# Side-chain swaps in a minibinder against an archaeal SCP2 domain-containing protein

The target was an SCP2 domain-containing protein from Archaea.

Target sequence: MAEFETLEDCLKEMERRYNETEKVRKKLSKFDDPIQMHFQDTDRNVLLLINKDQGIEIKDKTADESAPIKIEFTNEQVMLDLFNEEIGGVKAYSSGKIKIVEGNMRKLMRLRSLMF

Starting binder sequence: ELAEKLPEFFELAKEYLGDEDNPFVNEFYKLVMADAENGDFEDIEDDLEDVAEAVLEELRNQGDEELAEEYMEEVQEMKEEIAEILEEIEEEQ

In silico complex, binder last:
Amino acid sequence: MAEFETLEDCLKEMERRYNETEKVRKKLSKFDDPIQMHFQDTDRNVLLLINKDQGIEIKDKTADESAPIKIEFTNEQVMLDLFNEEIGGVKAYSSGKIKIVEGNMRKLMRLRSLMF
Amino acid sequence: ELAEKLPEFFELAKEYLGDEDNPFVNEFYKLVMADAENGDFEDIEDDLEDVAEAVLEELRNQGDEELAEEYMEEVQEMKEEIAEILEEIEEEQ
Repeated sequence: MAEFETLEDCLKEMERRYNETEKVRKKLSKFDDPIQMHFQDTDRNVLLLINKDQGIEIKDKTADESAPIKIEFTNEQVMLDLFNEEIGGVKAYSSGKIKIVEGNMRKLMRLRSLMF
Repeated sequence: ELAEKLPEFFELAKEYLGDEDNPFVNEFYKLVMADAENGDFEDIEDDLEDVAEAVLEELRNQGDEELAEEYMEEVQEMKEEIAEILEEIEEEQ
């Protein structure tokens, strides 16, 4: 049973988790910064906007060079593997499949509740 | 004291992950210790919860359910001990 087959499937699930899970919203309530995700294999950019008053907005194929949080993924498959539970977040980071270009580990870990 | 317990918390994570130089744990540890040294305690409990959840999920992903249960019991005790220390610090301020 393949639950997540495309990056788009994962992005929809992030939105669902945010909208339906109070714990997730609470962990992200201090975020007011755009998050730039970049997938190196397809050169695809996804801009994530989170605000406790405005909610979540995920802009596919959208970049913001000034984003204070920038996360690099080796490929889109990393995201699929995370959502399908084929790889753990600790392993994905420690093996270099996820890199923090801008921001810090605390920022990445708060976002973790959308992806793991 | 907090300066002694926080290192122990992060060393437990590395012990259970089997990776003494785990960059995920080490990078998070540096952020938490810097906050503690500056008297910024507001994020520490949330940070510890994030570390514990991530490690637990990693152990379960590896199929090590018994190890995951052992970690959960030990890390919960450490979290409670640290929470008590943080409460005492808050009362002194």

All structures and binding effects described here were predicted by computation, not measured in experiments.

1. With Asn61→Val in the binder's third helix, the complex was predicted to be tighter than with the starting design. Asparagine had hydrogen-bonded to the backbone of target Glu85 and touched Ile87. Valine gave up the bond but lay against Glu85, Ile87 and Gly88, suggesting that nonpolar packing suited this loop better. This variant became the working design.

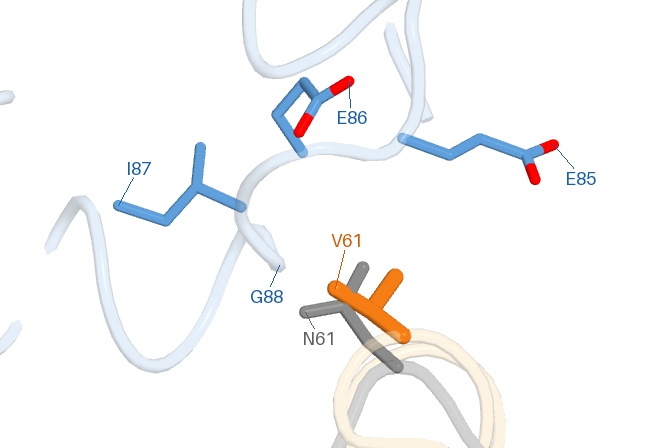
Asn61→Val beside target Glu85, Ile87 and Gly88, with the old side chain gray, the new one orange and target residues blue. These views use one predicted model apiece and draw its polar contacts as dashes; the discussion ignores those that don't recur across predictions.

2. Leu31→Glu in the binder's second helix and Glu91→Ala in its fourth together appeared beneficial to predicted binding. Leucine had only rested against target Asn104, Met105 and Arg106. Glutamate hydrogen-bonded to the backbone of the latter two, at the start of a helix, where exposed amide groups generally welcome a carboxylate. Binder residue 91 had no lasting target contact in either form, though the trial could not separate the two effects. Both swaps were kept.

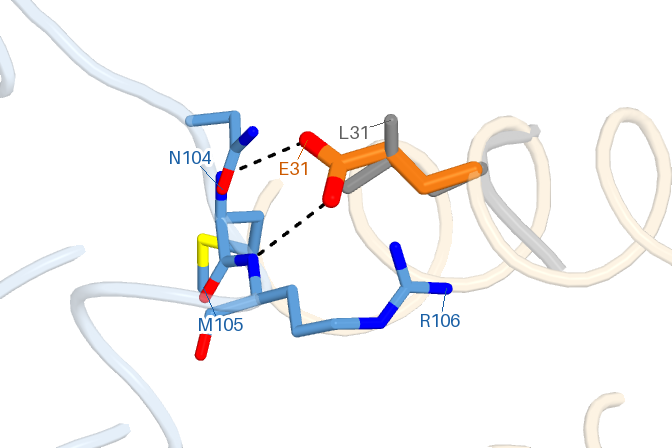
Leu31→Glu beside target Asn104, Met105 and Arg106.

3. The binder's second helix received Phe24→Ala, and the computed outcome was essentially no change. Alanine still touched target Tyr93 and Met105 but no longer reached Val90 or Met109. Binder Ala54 now met Met109, perhaps partly making up for the missing ring. The working design kept phenylalanine.

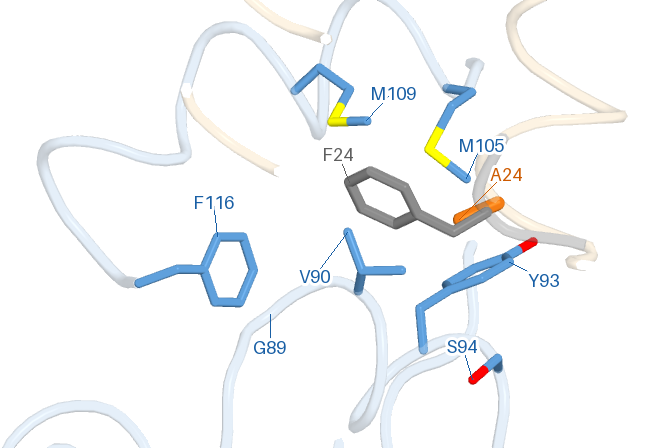
Phe24→Ala among target Val90, Tyr93, Met105 and Met109.

4. With Ala54→Phe in its third helix, the binder was expected to bind far worse. Alanine had just grazed target Val90, Met109 and Arg112. The ring pressed against Val90 and Met109, while binder Asp50, Glu57 and Glu58 lost their packing against target Met109, Phe116 and Lys91, respectively. The extra bulk probably kept the helix from seating properly, and the swap was dropped.

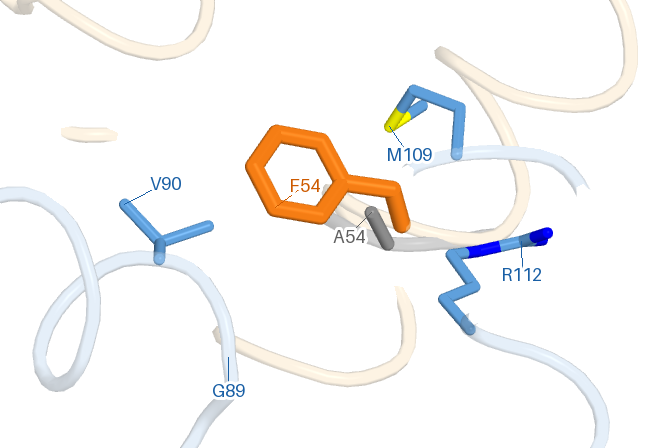
Ala54→Phe near target Val90, Met109 and Arg112.

5. When Glu58→Asp was made in the binder's third helix, the working design was roughly matched in predicted binding. The shorter acid retained hydrogen bonds to the backbone of target Gly89, Val90 and Lys91, although it stopped packing against Lys91. Preserving those bonds may have been enough. The swap was not carried forward.

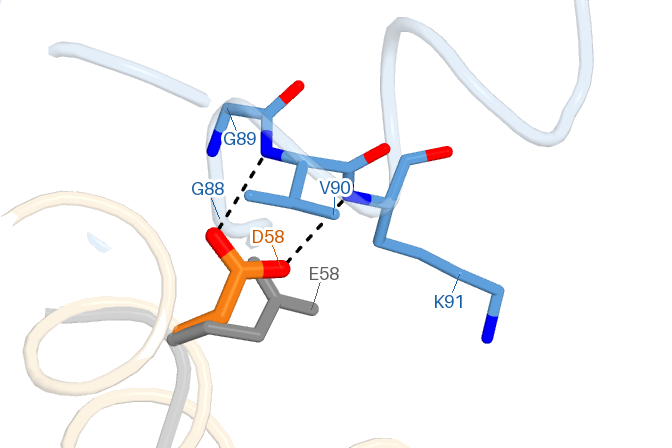
Glu58→Asp beside target Gly88, Gly89, Val90 and Lys91.

6. Versus the working design, the Phe24→Lys variant was predicted to be much the weaker binder. It could not be placed reliably on the target, so its contacts were unknown. Phenylalanine had sat among target Val90, Tyr93, Met105 and Met109, and burying a charge in that hydrophobic patch was presumably costly in a way that trimming to alanine was not. The swap was discarded.

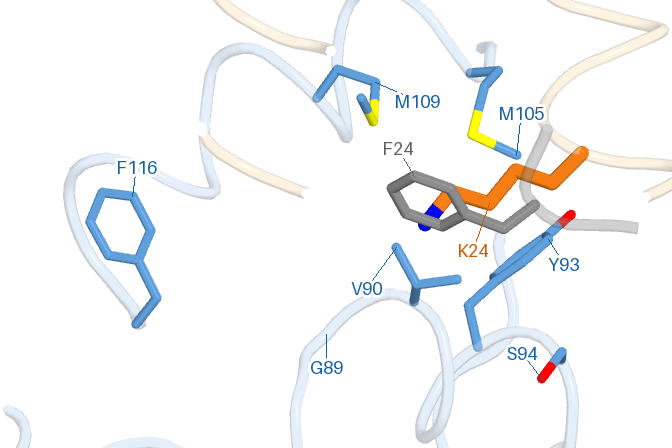
The Phe24→Lys site with target Val90, Tyr93, Met105 and Met109.

7. The complex with the binder bearing Glu31→Ala was modelled as far looser than with the working design. Alanine was left with a backbone hydrogen bond to target Arg106, losing the bond to Met105 and the packing against Asn104 and Met105. Binder Glu27 also lost its hydrogen bond to target Tyr93. The glutamate side chain seemed to anchor this part of the second helix, and it stayed.

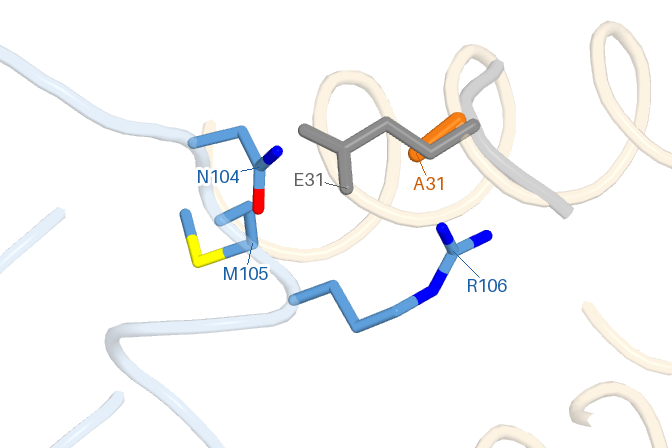
Glu31→Ala beside target Asn104, Met105 and Arg106.

8. Phe24→Leu in the binder appeared beneficial to computed binding. Leucine reached the same target residues as the ring: Val90, Tyr93, Met105 and Met109. Nearby, binder Pro23 gained contact with Tyr93, and binder Glu27 with Met105. Leucine may have filled the patch more fully than alanine while letting the helix settle closer than phenylalanine did. It entered the working design.

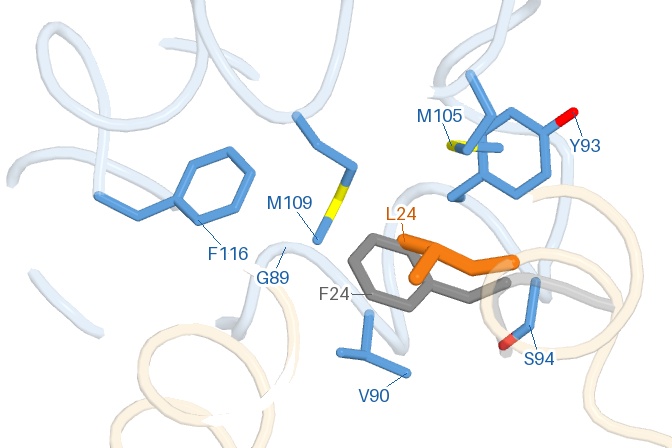
Phe24→Leu among target Val90, Tyr93, Met105 and Met109.

9. The binder's third helix received Asp47→Lys, and the predicted outcome was a steep decline. Aspartate had formed salt bridges with target Arg106 and Arg110. Lysine still touched Arg106 but placed a positive charge beside it, probably turning attraction into repulsion. The working design kept aspartate.

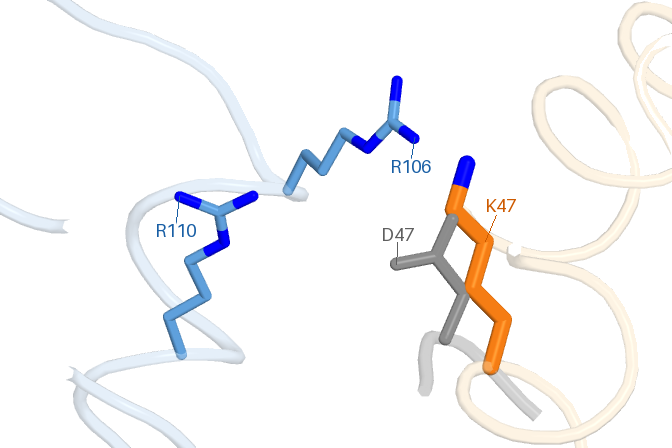
Asp47→Lys beside target Arg106 and Arg110.

10. With Asp47→Gly in place, the binder was expected to bind far worse. Having no side chain, glycine lost the bridges to target Arg106 and Arg110 and made no persistent contact of its own. Losing the acid thus seemed costly even without repulsion, although glycine may also have destabilized the helix. The swap was set aside.

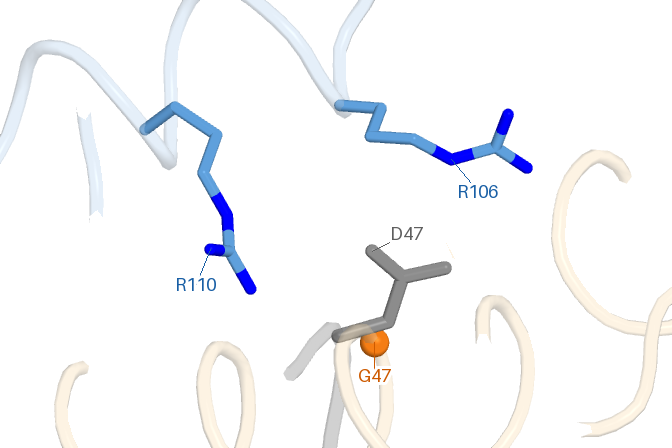
Asp47→Gly beside target Arg106 and Arg110.

11. When Asp47→Ile was made, the working design remained by far the better predicted binder. Isoleucine leaned against target Arg106 but could form no salt bridge with it or Arg110. A new bridge from binder Asp43 to Arg106 evidently did not compensate. Together with the lysine and glycine results, this pointed to a need for negative charge at position 47, and aspartate stayed.

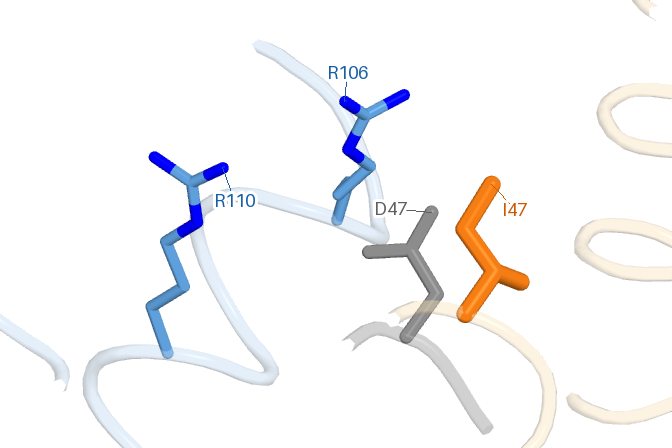
Asp47→Ile beside target Arg106 and Arg110.

12. Versus the working design, the variant with Asp50→Tyr and Ala54→Tyr in the third helix was computed to be a much weaker binder. No dependable bound arrangement emerged. Asp50 had formed salt bridges with target Lys27, Arg110 and Arg112, which tyrosine could not replace, and position 54 had already fared poorly with a ring. Either swap or both could have been responsible, and neither was kept.

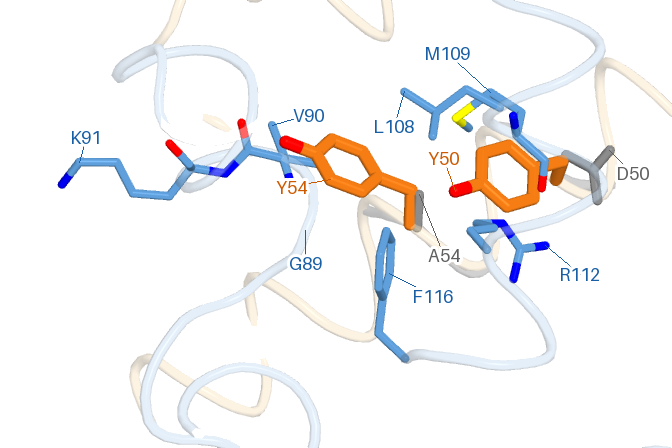
Asp50→Tyr and Ala54→Tyr, overlaid on the earlier design's pose, near target Val90, Met109, Arg112 and Phe116.

13. The complex with the binder bearing Glu31→Asp was predicted to be looser than with the working design. Aspartate still hydrogen-bonded to the backbone of target Met105 and Arg106 but no longer lay against Asn104 and Met105. The decline was milder than with alanine, suggesting that both the carboxylate and the longer chain contributed. Glutamate was retained.

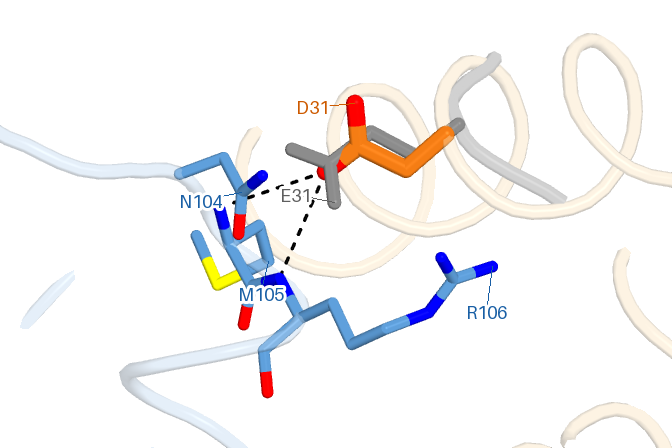
Glu31→Asp beside target Asn104, Met105 and Arg106.

14. Asp43→Arg in the binder's third helix appeared inconsequential for modelled binding. The salt bridge to target Lys30 disappeared, arginine sat against the like-charged target Arg106, and binder Asp47 lost its bridge to Arg110. These contacts did not explain why the reversal was tolerated. The working design was left as it was.

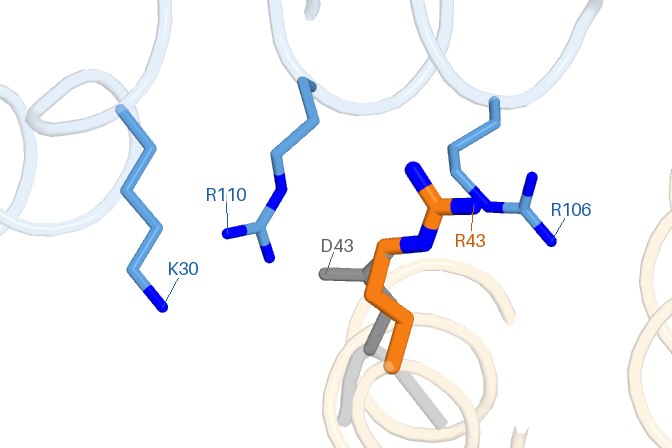
Asp43→Arg near target Lys30, Arg106 and Arg110.

15. The binder received Glu58→Gln, and the predicted outcome was an improvement. Glutamine kept the packing against target Gly88, Val90 and Lys91 and the hydrogen bonds to the backbone of the last two. The bond to Gly89 passed to binder Glu57, which also gained contact with target Gly88 and Phe116. Position 58 apparently needed no charge, and removing it may have let the neighboring acid approach the start of this target helix. The swap was kept.

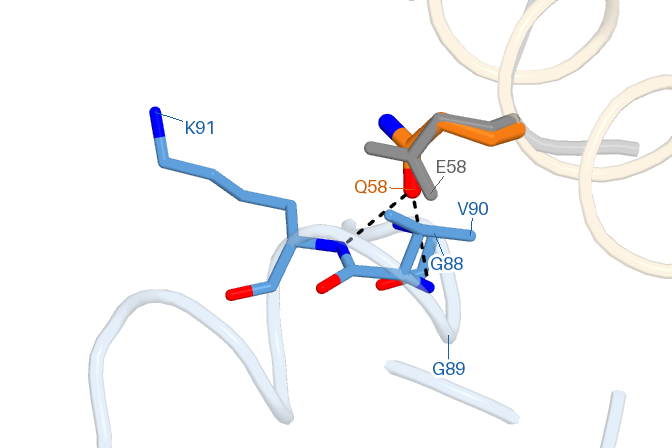
Glu58→Gln beside target Gly88, Gly89, Val90 and Lys91.

16. With Pro23→Lys in its second helix, the binder was expected to bind about as well as the working design. Lysine rested against target Tyr93 and Ser94 just as proline had, suggesting that this contact depended little on the kind of side chain. Proline stayed.

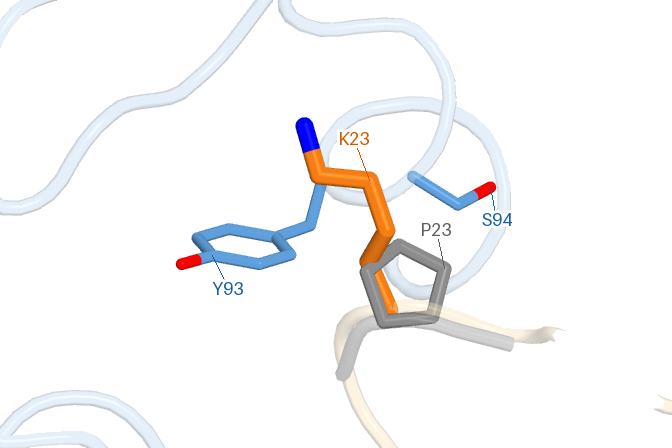
Binder Pro23→Lys beside target Tyr93 and Ser94.

The best design overall came from trial 15 and carried Phe24→Leu, Leu31→Glu, Glu58→Gln, Asn61→Val and Glu91→Ala. It was predicted to bind far better than the starting design, and its interface was modelled with confidence.

Final binder sequence: ELAEKLPEFFELAKEYLGDEDNPLVNEFYKEVMADAENGDFEDIEDDLEDVAEAVLEQLRVQGDEELAEEYMEEVQEMKEEIAEILEEIEAEQ

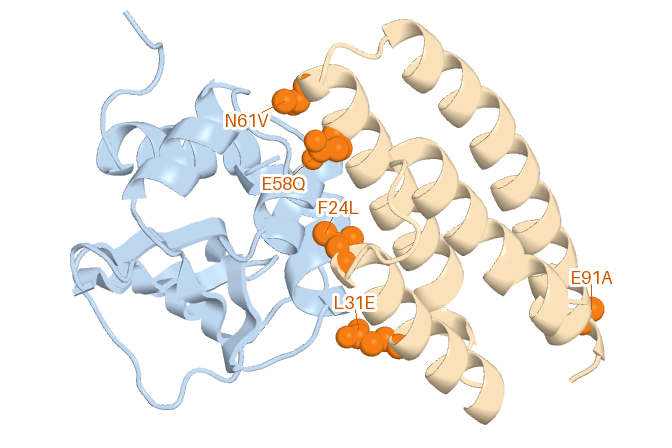
The whole final complex, with the target pale blue, the binder pale orange and the side chains that differ from the start as orange spheres.

Against this target, the predictions favored a well-fitted hydrophobic contact supported by hydrogen bonds to the target's backbone. Leucine did best at binder position 24, facing target Val90, Tyr93, Met105 and Met109, with binder Phe28 sharing the two methionines. Glutamate was preferred at binder position 31, where it both bonded and packed at the helix beginning with target Met105. Glutamine at 58, accompanied by Glu57, suited the helix beginning with target Gly89, and valine at 61 suited the loop before it.

The predictions also favored an acid at binder position 47, facing target Arg106 and Arg110. Binder Asp35, Glu49, Asp50 and Glu53 made further salt bridges to the target's lysines and arginines, though none was tested alone. Binder positions 23 and 43 each tolerated the one swap tried. The changes to avoid were a positive charge at 24, a shorter side chain at 31, loss of the acid at 47, and an aromatic ring in place of the small Ala54, whether alone or with tyrosine at 50.